Reshaping a helical minibinder against a MarR regulator

The target is a MarR-family transcriptional regulator from Clostridium: MSDINLIDISKKLFSLLMSIHGKAFNPNEFAKGHCIPPSHIKVIFYLHGHDSASVSEIGKKLYISKPNMTPIIDKLVNEGFVTRYEDPNDRRVLRVKLSEKSIIFLDEVKENITKQFVSKLSVLDESELMELSNSADTIKNILSKLS

The starting design is a three-helix minibinder: DEEVEEIVKGFRDSLIFPGFMSEEDLEEYIKLLKGELKVFQILLKLLEKRGDPEDEFKIKLAKGTIEVLKDVIKDVEAFLERKKARQ

A model of the two together, with the target as the first chain:
């Protein structure tokens, strides 16, 4: 009985953690508002956190195949979001970095993230918000004991 | 397994990192990610100790999720160090 309960609890925690990550920021929702496909937005976000990267590195990290990476990078270059260049140390390696247009775009993203989250929460009434806040504190406390 | 890979890919996508967080928020995020990593490591140990062949899918999923979390924690830690260096 205790082993069954423990595994059942573990499955619930797994499902909860996967669900929470999907609710905090959704590239699909942001893509709809800005007419940029989610895969293309993920490349821009990756480059923001890494300054520059090879095309193959991006594909590996984002789980995008090499054939699918080429049209994504081509579109981002053509629309002025990224600059493509040869690696100074190995001309066979293509690297990409963000353009100034992408920096401006990311500033817009930053301004909208809080608005999106507040909008999602605004459908909850006061009782639900209090329960959510208390539950979040409880979960954070328990998770901190495991780290 | 293609099904495990799709779920793990979805999990990685859910760990958005656009670089807007403060140093304090990044430190808290790293702590939470490490806590989540521990949860999946415990789950993996429980499933492997039990040894039920029906758990093979969940074992593969836990292993993939653990690798994603380790990679993301490393990326977020590296970003935090760069942010501190610019300050």
């Amino acid at each position: 009985m205790s082993d069954i309960n423990l595994i059942d609890i573990s499955k619930k925690l797994f499902s909860l953690l996967m669900s929470i990550h999907g609710k905090a920021f959704n590239p699909n929702e942001f893509a709809k508002g800005h007419c940029i496909p989610p895969s293309h937005i993920k490349v821009i976000f990756y480059l923001h956190g890494h300054d520059s990267a090879s095309v193959s590195e991006i594909g590996k990290k984002l789980y995008i195949s090499k054939p699918n990476m080429t049209p994504i990078i081509d579109k981002l270059v053509n629309e002025g979001f990224v600059t493509r260049y040869e690696d100074p140390n190995d001309r066979r390696v293509l690297r990409v970095k963000l353009s100034e247009k992408s920096i401006i775009f990311l500033d817009e993203v930053k301004e909208n993230i809080t608005k999106q989250f507040v909008s999602k929460l605004s459908v909850l009434d006061e009782s639900e918000l209090m329960e959510l806040s208390n539950s979040a504190d409880t979960i954070k406390n328990i998770l901190s004991k495991l780290s | 397994d293609e099904e495990v890979e799709e779920i793990v890919k979805g999990f990685r996508d859910s760990l958005i990192f656009p670089g807007f967080m403060s140093e304090e928020d990044l430190e808290e995020y790293i702590k939470l990610l490490k806590g989540e990593l521990k949860v999946f490591q415990i789950l993996l140990k429980l499933l492997e100790k039990r040894g039920d062949p029906e758990d093979e899918f969940k074992i593969k999923l836990a292993k993939g999720t653990i690798e994603v979390l380790k990679d993301v924690i490393k990326d977020v830690e590296a970003f935090l160090e760069r942010k501190k260096a610019r300050q």

The site is mostly helical. Binder helix 1 lies against target H21, K42, F45 and a patch running from L106 to I113. Helix 2 covers target L6, I7, F14 and L17 and reaches K140 and L146, while helix 3 extends from target K11 and F14 toward G49 and D51. All structures here are models, and every statement about binding is a prediction drawn from a computed interface, not a measurement. Each candidate is made from the running best and compared with it.

1. The first candidate changes L to I at position 15, E to R at 28 and K to R at 38. Binder L15 rests on target H21, E28 forms a salt bridge with target K140, and K38 lies against target L146. The combination is predicted to diminish binding, so the starting design stays. No reliable pose emerges. Putting a positive charge opposite K140 may hurt, but the mutations cannot be judged separately.

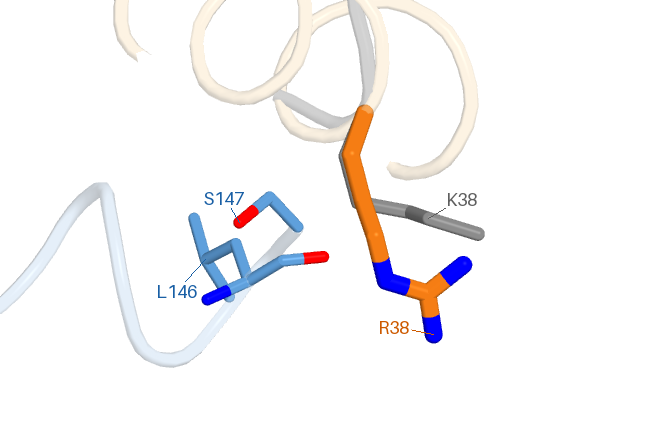
Binder K to R at 38, overlaid on the earlier pose near target L146 and S147, with the old side chain gray, the new one orange and target residues blue. Throughout, dashed lines are the polar contacts of just the one model drawn; a bond that most other predictions lack is treated as absent in the text.

2. Next comes K to I at position 31 in helix 2, where the lysine only grazes target S147. This mutation is predicted to boost binding greatly, and the candidate becomes the running best. I31 packs against target S144, while binder L32 and K34 settle onto target K140 and S147. A backbone hydrogen bond to target H48 shifts from binder P18 to G19, and P18 leaves target F45. Replacing a flexible, charged side chain with a compact nonpolar one probably lets helix 2 sit more snugly.

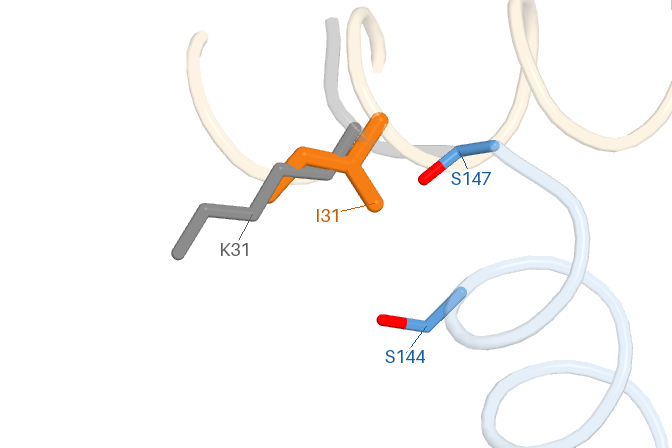
Binder K to I at 31, with target S144 and S147.

3. G to A at position 19 is paired with F to Y at 40. Binder G19 makes the backbone hydrogen bond to target H48, and F40 sits on target F14, L17 and M18. Predicted binding diminishes sharply, and the model cannot place the binder with confidence. Alanine may restrict a backbone shape that glycine allows, or the tyrosine hydroxyl may be unwelcome among nonpolar neighbors.

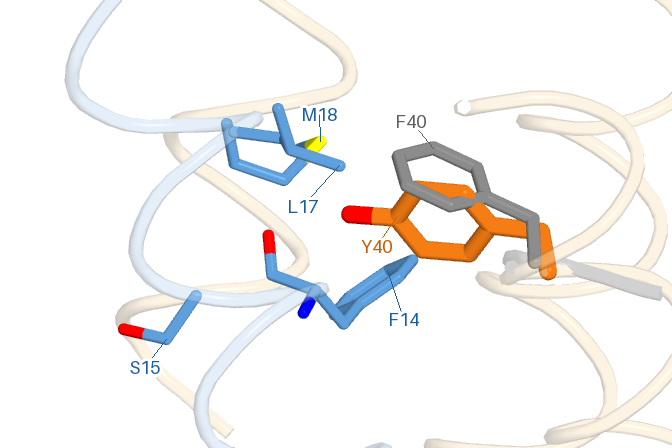
Binder F to Y at 40, overlaid on the earlier pose by target F14, S15, L17 and M18.

4. This candidate takes G to Y at position 35, L to I at 46 and L to F at 61. Binder G35 brushes target L143, L146 and S147, L46 contacts target L6 and I7, and L61 meets target F14. The set is predicted to diminish binding greatly and yields no dependable pose. A large ring where glycine faces the target could force the helices apart, though the other mutations may contribute.

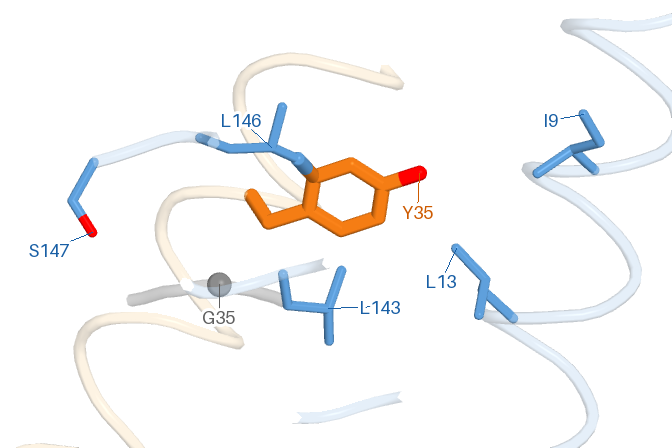
Binder G to Y at 35, with target I9, L13, L143, L146 and S147.

5. Helix 2 receives I to V at position 31, L to F at 46 and L to I at 47. Binder I31 lies on target S144, L46 covers target L6 and I7, and L47 skims target I7 and K11. Binding is expected to diminish steeply, with the docking left uncertain. All these side chains remain nonpolar, which suggests that size and shape matter too.

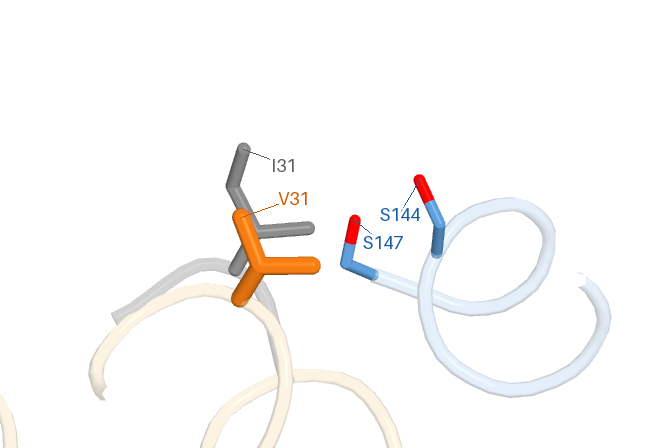
Binder I to V at 31, overlaid on the earlier pose beside target S144 and S147.

6. F to V at position 40 is tried alone, replacing the ring that spans target F14, L17 and M18. It is predicted to diminish binding, and the running best stands. V40 reaches only target F14. Binder T65 also moves from target M18 to F14, and K9 loses target Y63. Valine seems too small to cover this hydrophobic patch.

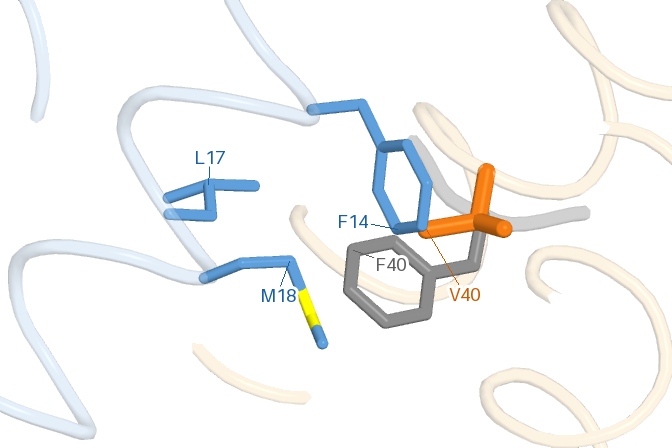
Binder F to V at 40, with target F14, L17 and M18.

7. K to T at position 38 accompanies D to S at 75. Binder K38 leans on target L146, while D75 lies just within reach of target K61. The prediction is greatly diminished binding, without a trustworthy pose. Threonine lacks the long carbon chain that lysine can lay against a leucine, and serine removes a negative charge near K61; either could matter.

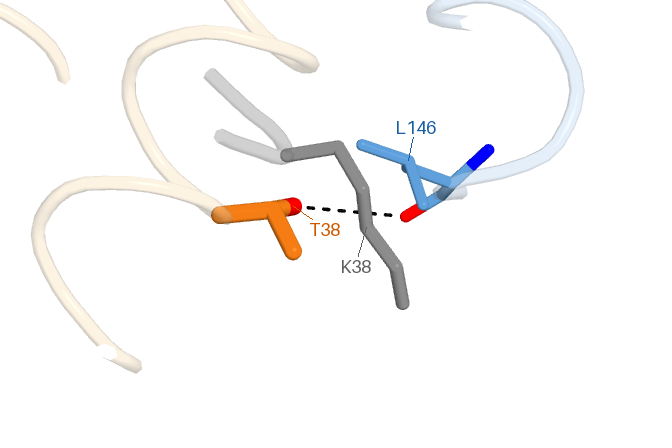
Binder K to T at 38, with target L146.

8. Helix 3 takes D to Y at position 75 and R to L at 82. Binder D75 is at the fringe of target K61, and R82 donates a hydrogen bond to the backbone of target G49. Together they are predicted to diminish binding heavily, and no clear pose results. Leucine's side chain cannot make that bond, although the tyrosine may share responsibility.

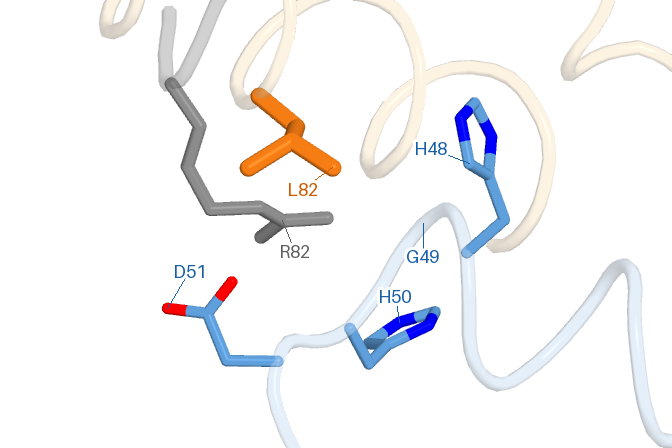
Binder R to L at 82, with target H48, G49, H50 and D51.

9. Here the mutations are K to L at position 34, K to R at 38 and R to E at 82. The original residues contact target S147, L146 and the G49 backbone, respectively. Modeled binding is much diminished, and the binder's placement is unresolved. Glutamate would give up the hydrogen bond and bring negative charge near target D51, a plausible but unisolated cause.

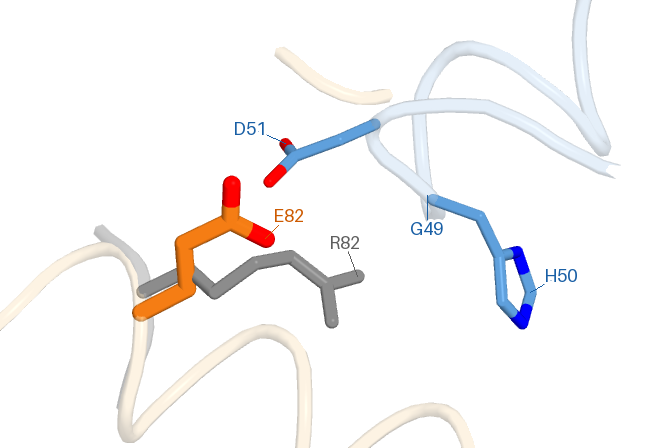
Binder R to E at 82, overlaid on the earlier pose near target G49, H50 and D51.

10. L to I at position 15 returns, with E to Y at 28 and I to H at 31. Binder L15 touches target H21, E28 pairs with target K140, and I31 packs against target S144. This candidate is predicted to diminish binding by a wide margin and has no convincing pose. Losing the salt bridge and making position 31 more polar could both unsettle helix 2.

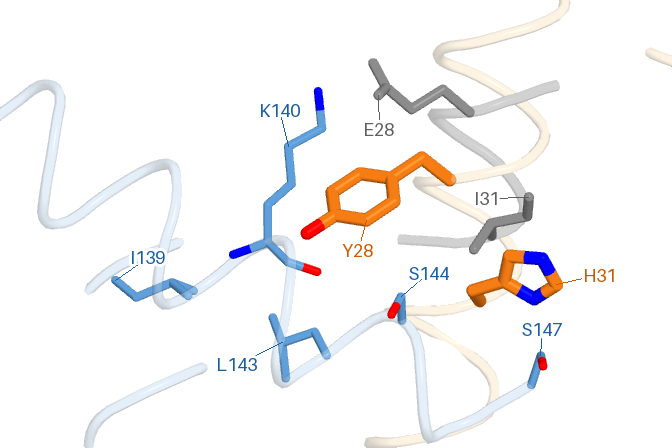
Binder I to H at 31 and E to Y at 28, with target I139, K140, L143, S144 and S147.

11. F to A at position 79 removes a helix 3 ring that rests on target G49. Predicted binding is essentially unchanged, and the mutation is not kept. A79 hardly reaches G49, and binder V39 loses target L17. However, binder R82 gains target H50 and D51, and F17 gains target F25. The ring may contribute little, or these new contacts may make up for it.

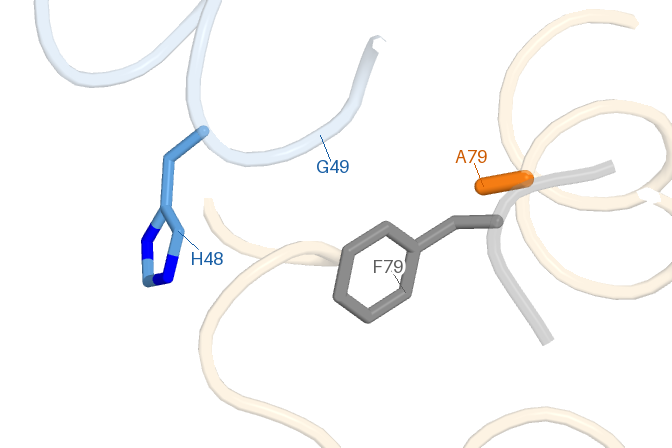
Binder F to A at 79, with target H48 and G49.

12. E to S at position 36 shortens a helix 2 residue that packs against target L17, H21 and L143 and hydrogen-bonds to H21. On its own, this is predicted to diminish binding drastically, leaving no credible pose. Serine is probably too short to supply either the packing or the hydrogen bond.

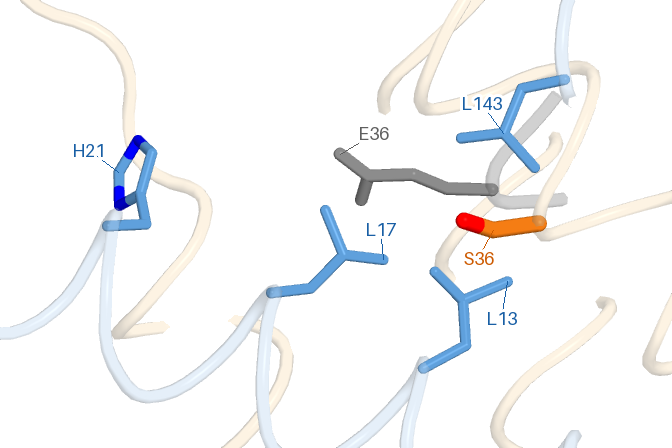
Binder E to S at 36, with target L13, L17, H21 and L143.

13. K to Y at position 58 comes with R to K at 86. Binder K58 lies against target K11, and R86 has no stable target contact in the running best. The pair is predicted to boost binding, and both mutations carry forward. Y58 contacts target K11 and F14, while K86 forms a salt bridge with target D51. Binder K9, R12 and V39 lose their links to target Y63, the K61 backbone and L17, respectively. The tyrosine may help by adding aromatic packing and removing a charge like that of K11, but the salt bridge could matter as much.

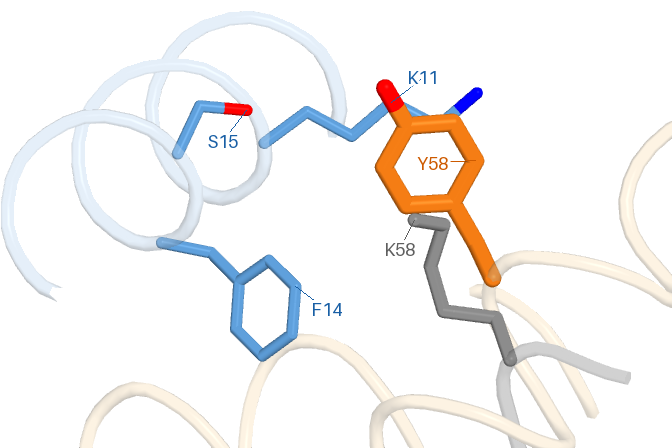
Binder K to Y at 58, with target K11, F14 and S15.

14. K to Q at position 9 joins L to M at 61. Binder K9 only skirts target K42, and L61 sits on target F14. Binding is predicted to stay about level, so neither mutation is retained. Q9 lightly touches target L62 and Y63, and M61 still meets F14, apparently a fair substitute for leucine. Binder P18 gains target G49 and D71 pairs with target K61, without an evident net benefit.

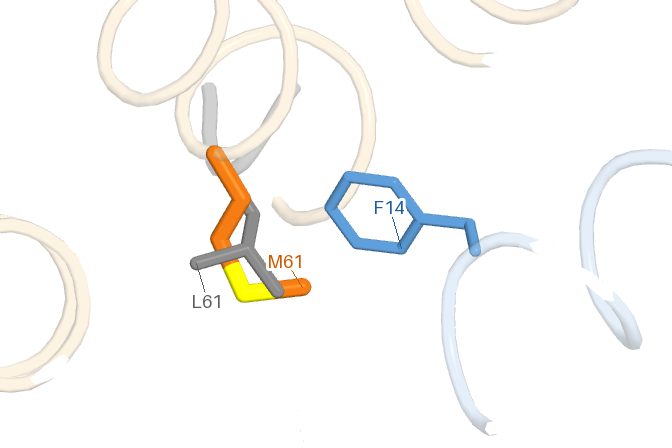
Binder L to M at 61, with target F14.

15. This candidate combines L to F at position 15, I to L at 16 and Y to A at 29. Binder L15 contacts target H21, I16 lies among target K42, F45 and L62, and Y29 has no lasting target contact. A boost in binding is predicted, making this the running best. F15 stays on H21, L16 adds target Y46 to its neighbors, and A29 remains out of contact. Binder R82 gains a salt bridge with target D51, while L32 loses target L143. An aromatic face against histidine and a better-fitting leucine are both reasonable explanations, but no single mutation can be credited.

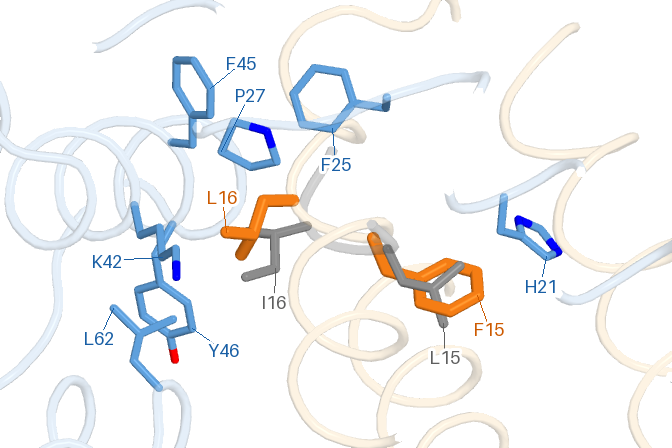
Binder I to L at 16 and L to F at 15, with target H21, F25, P27, K42, F45, Y46 and L62.

16. F to L at position 20 is combined with E to K at 28 and K to E at 34. Binder F20 nestles among target F25, F45, H48, L106, V109, K110 and I113. E28 pairs with target K140, and K34 rests on target S147. These mutations are predicted to diminish binding severely, and the pose becomes uncertain. Leucine may underfill the pocket, and K28 could repel K140.

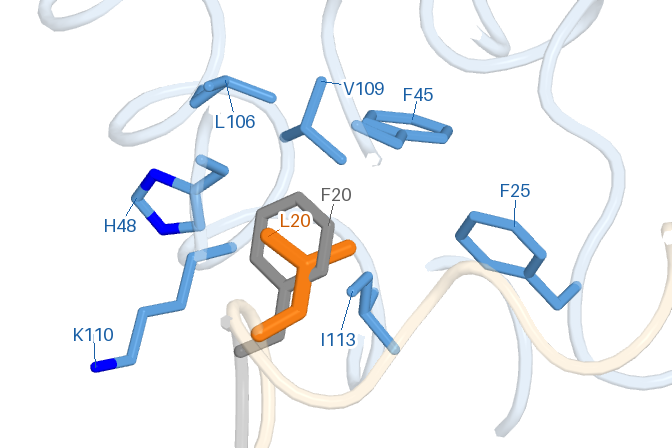
Binder F to L at 20, with target F25, F45, H48, L106, V109, K110 and I113.

The overall best is candidate 15, which carries F15, L16, A29, I31, Y58 and K86. Its modeled interface is confident, and it is predicted to bind far better than the starting design.

Its sequence is: DEEVEEIVKGFRDSFLFPGFMSEEDLEEAIILLKGELKVFQILLKLLEKRGDPEDEFYIKLAKGTIEVLKDVIKDVEAFLERKKAKQ

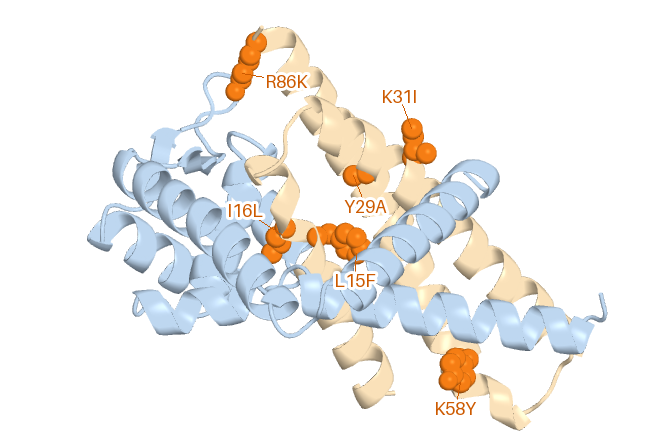
The final complex, with the target pale blue, the binder pale orange and side chains that differ from the start as orange spheres.

For this target, the predictions favor close nonpolar packing supported by well-placed polar contacts. The clearest evidence, from single mutations, is on binder helix 2: isoleucine at 31 against target S144, phenylalanine at 40 over target F14, L17 and M18, and glutamate at 36 reaching target H21. Shortening the side chain at 36 or 40 is disfavored, whereas the ring at 79 appears dispensable.

With less certainty, because the mutations came in groups, the predictions favor aromatic binder residues at 15, 20 and 58, leucine at 16 and 46, and glycine at 19 and 35. They also favor binder E28 opposite target K140, K38 along target L146, D75 near target K61, and positive side chains at 82 and 86 beside target D51. They argue against reversing these paired charges or adding bulk where a glycine lies close to the target.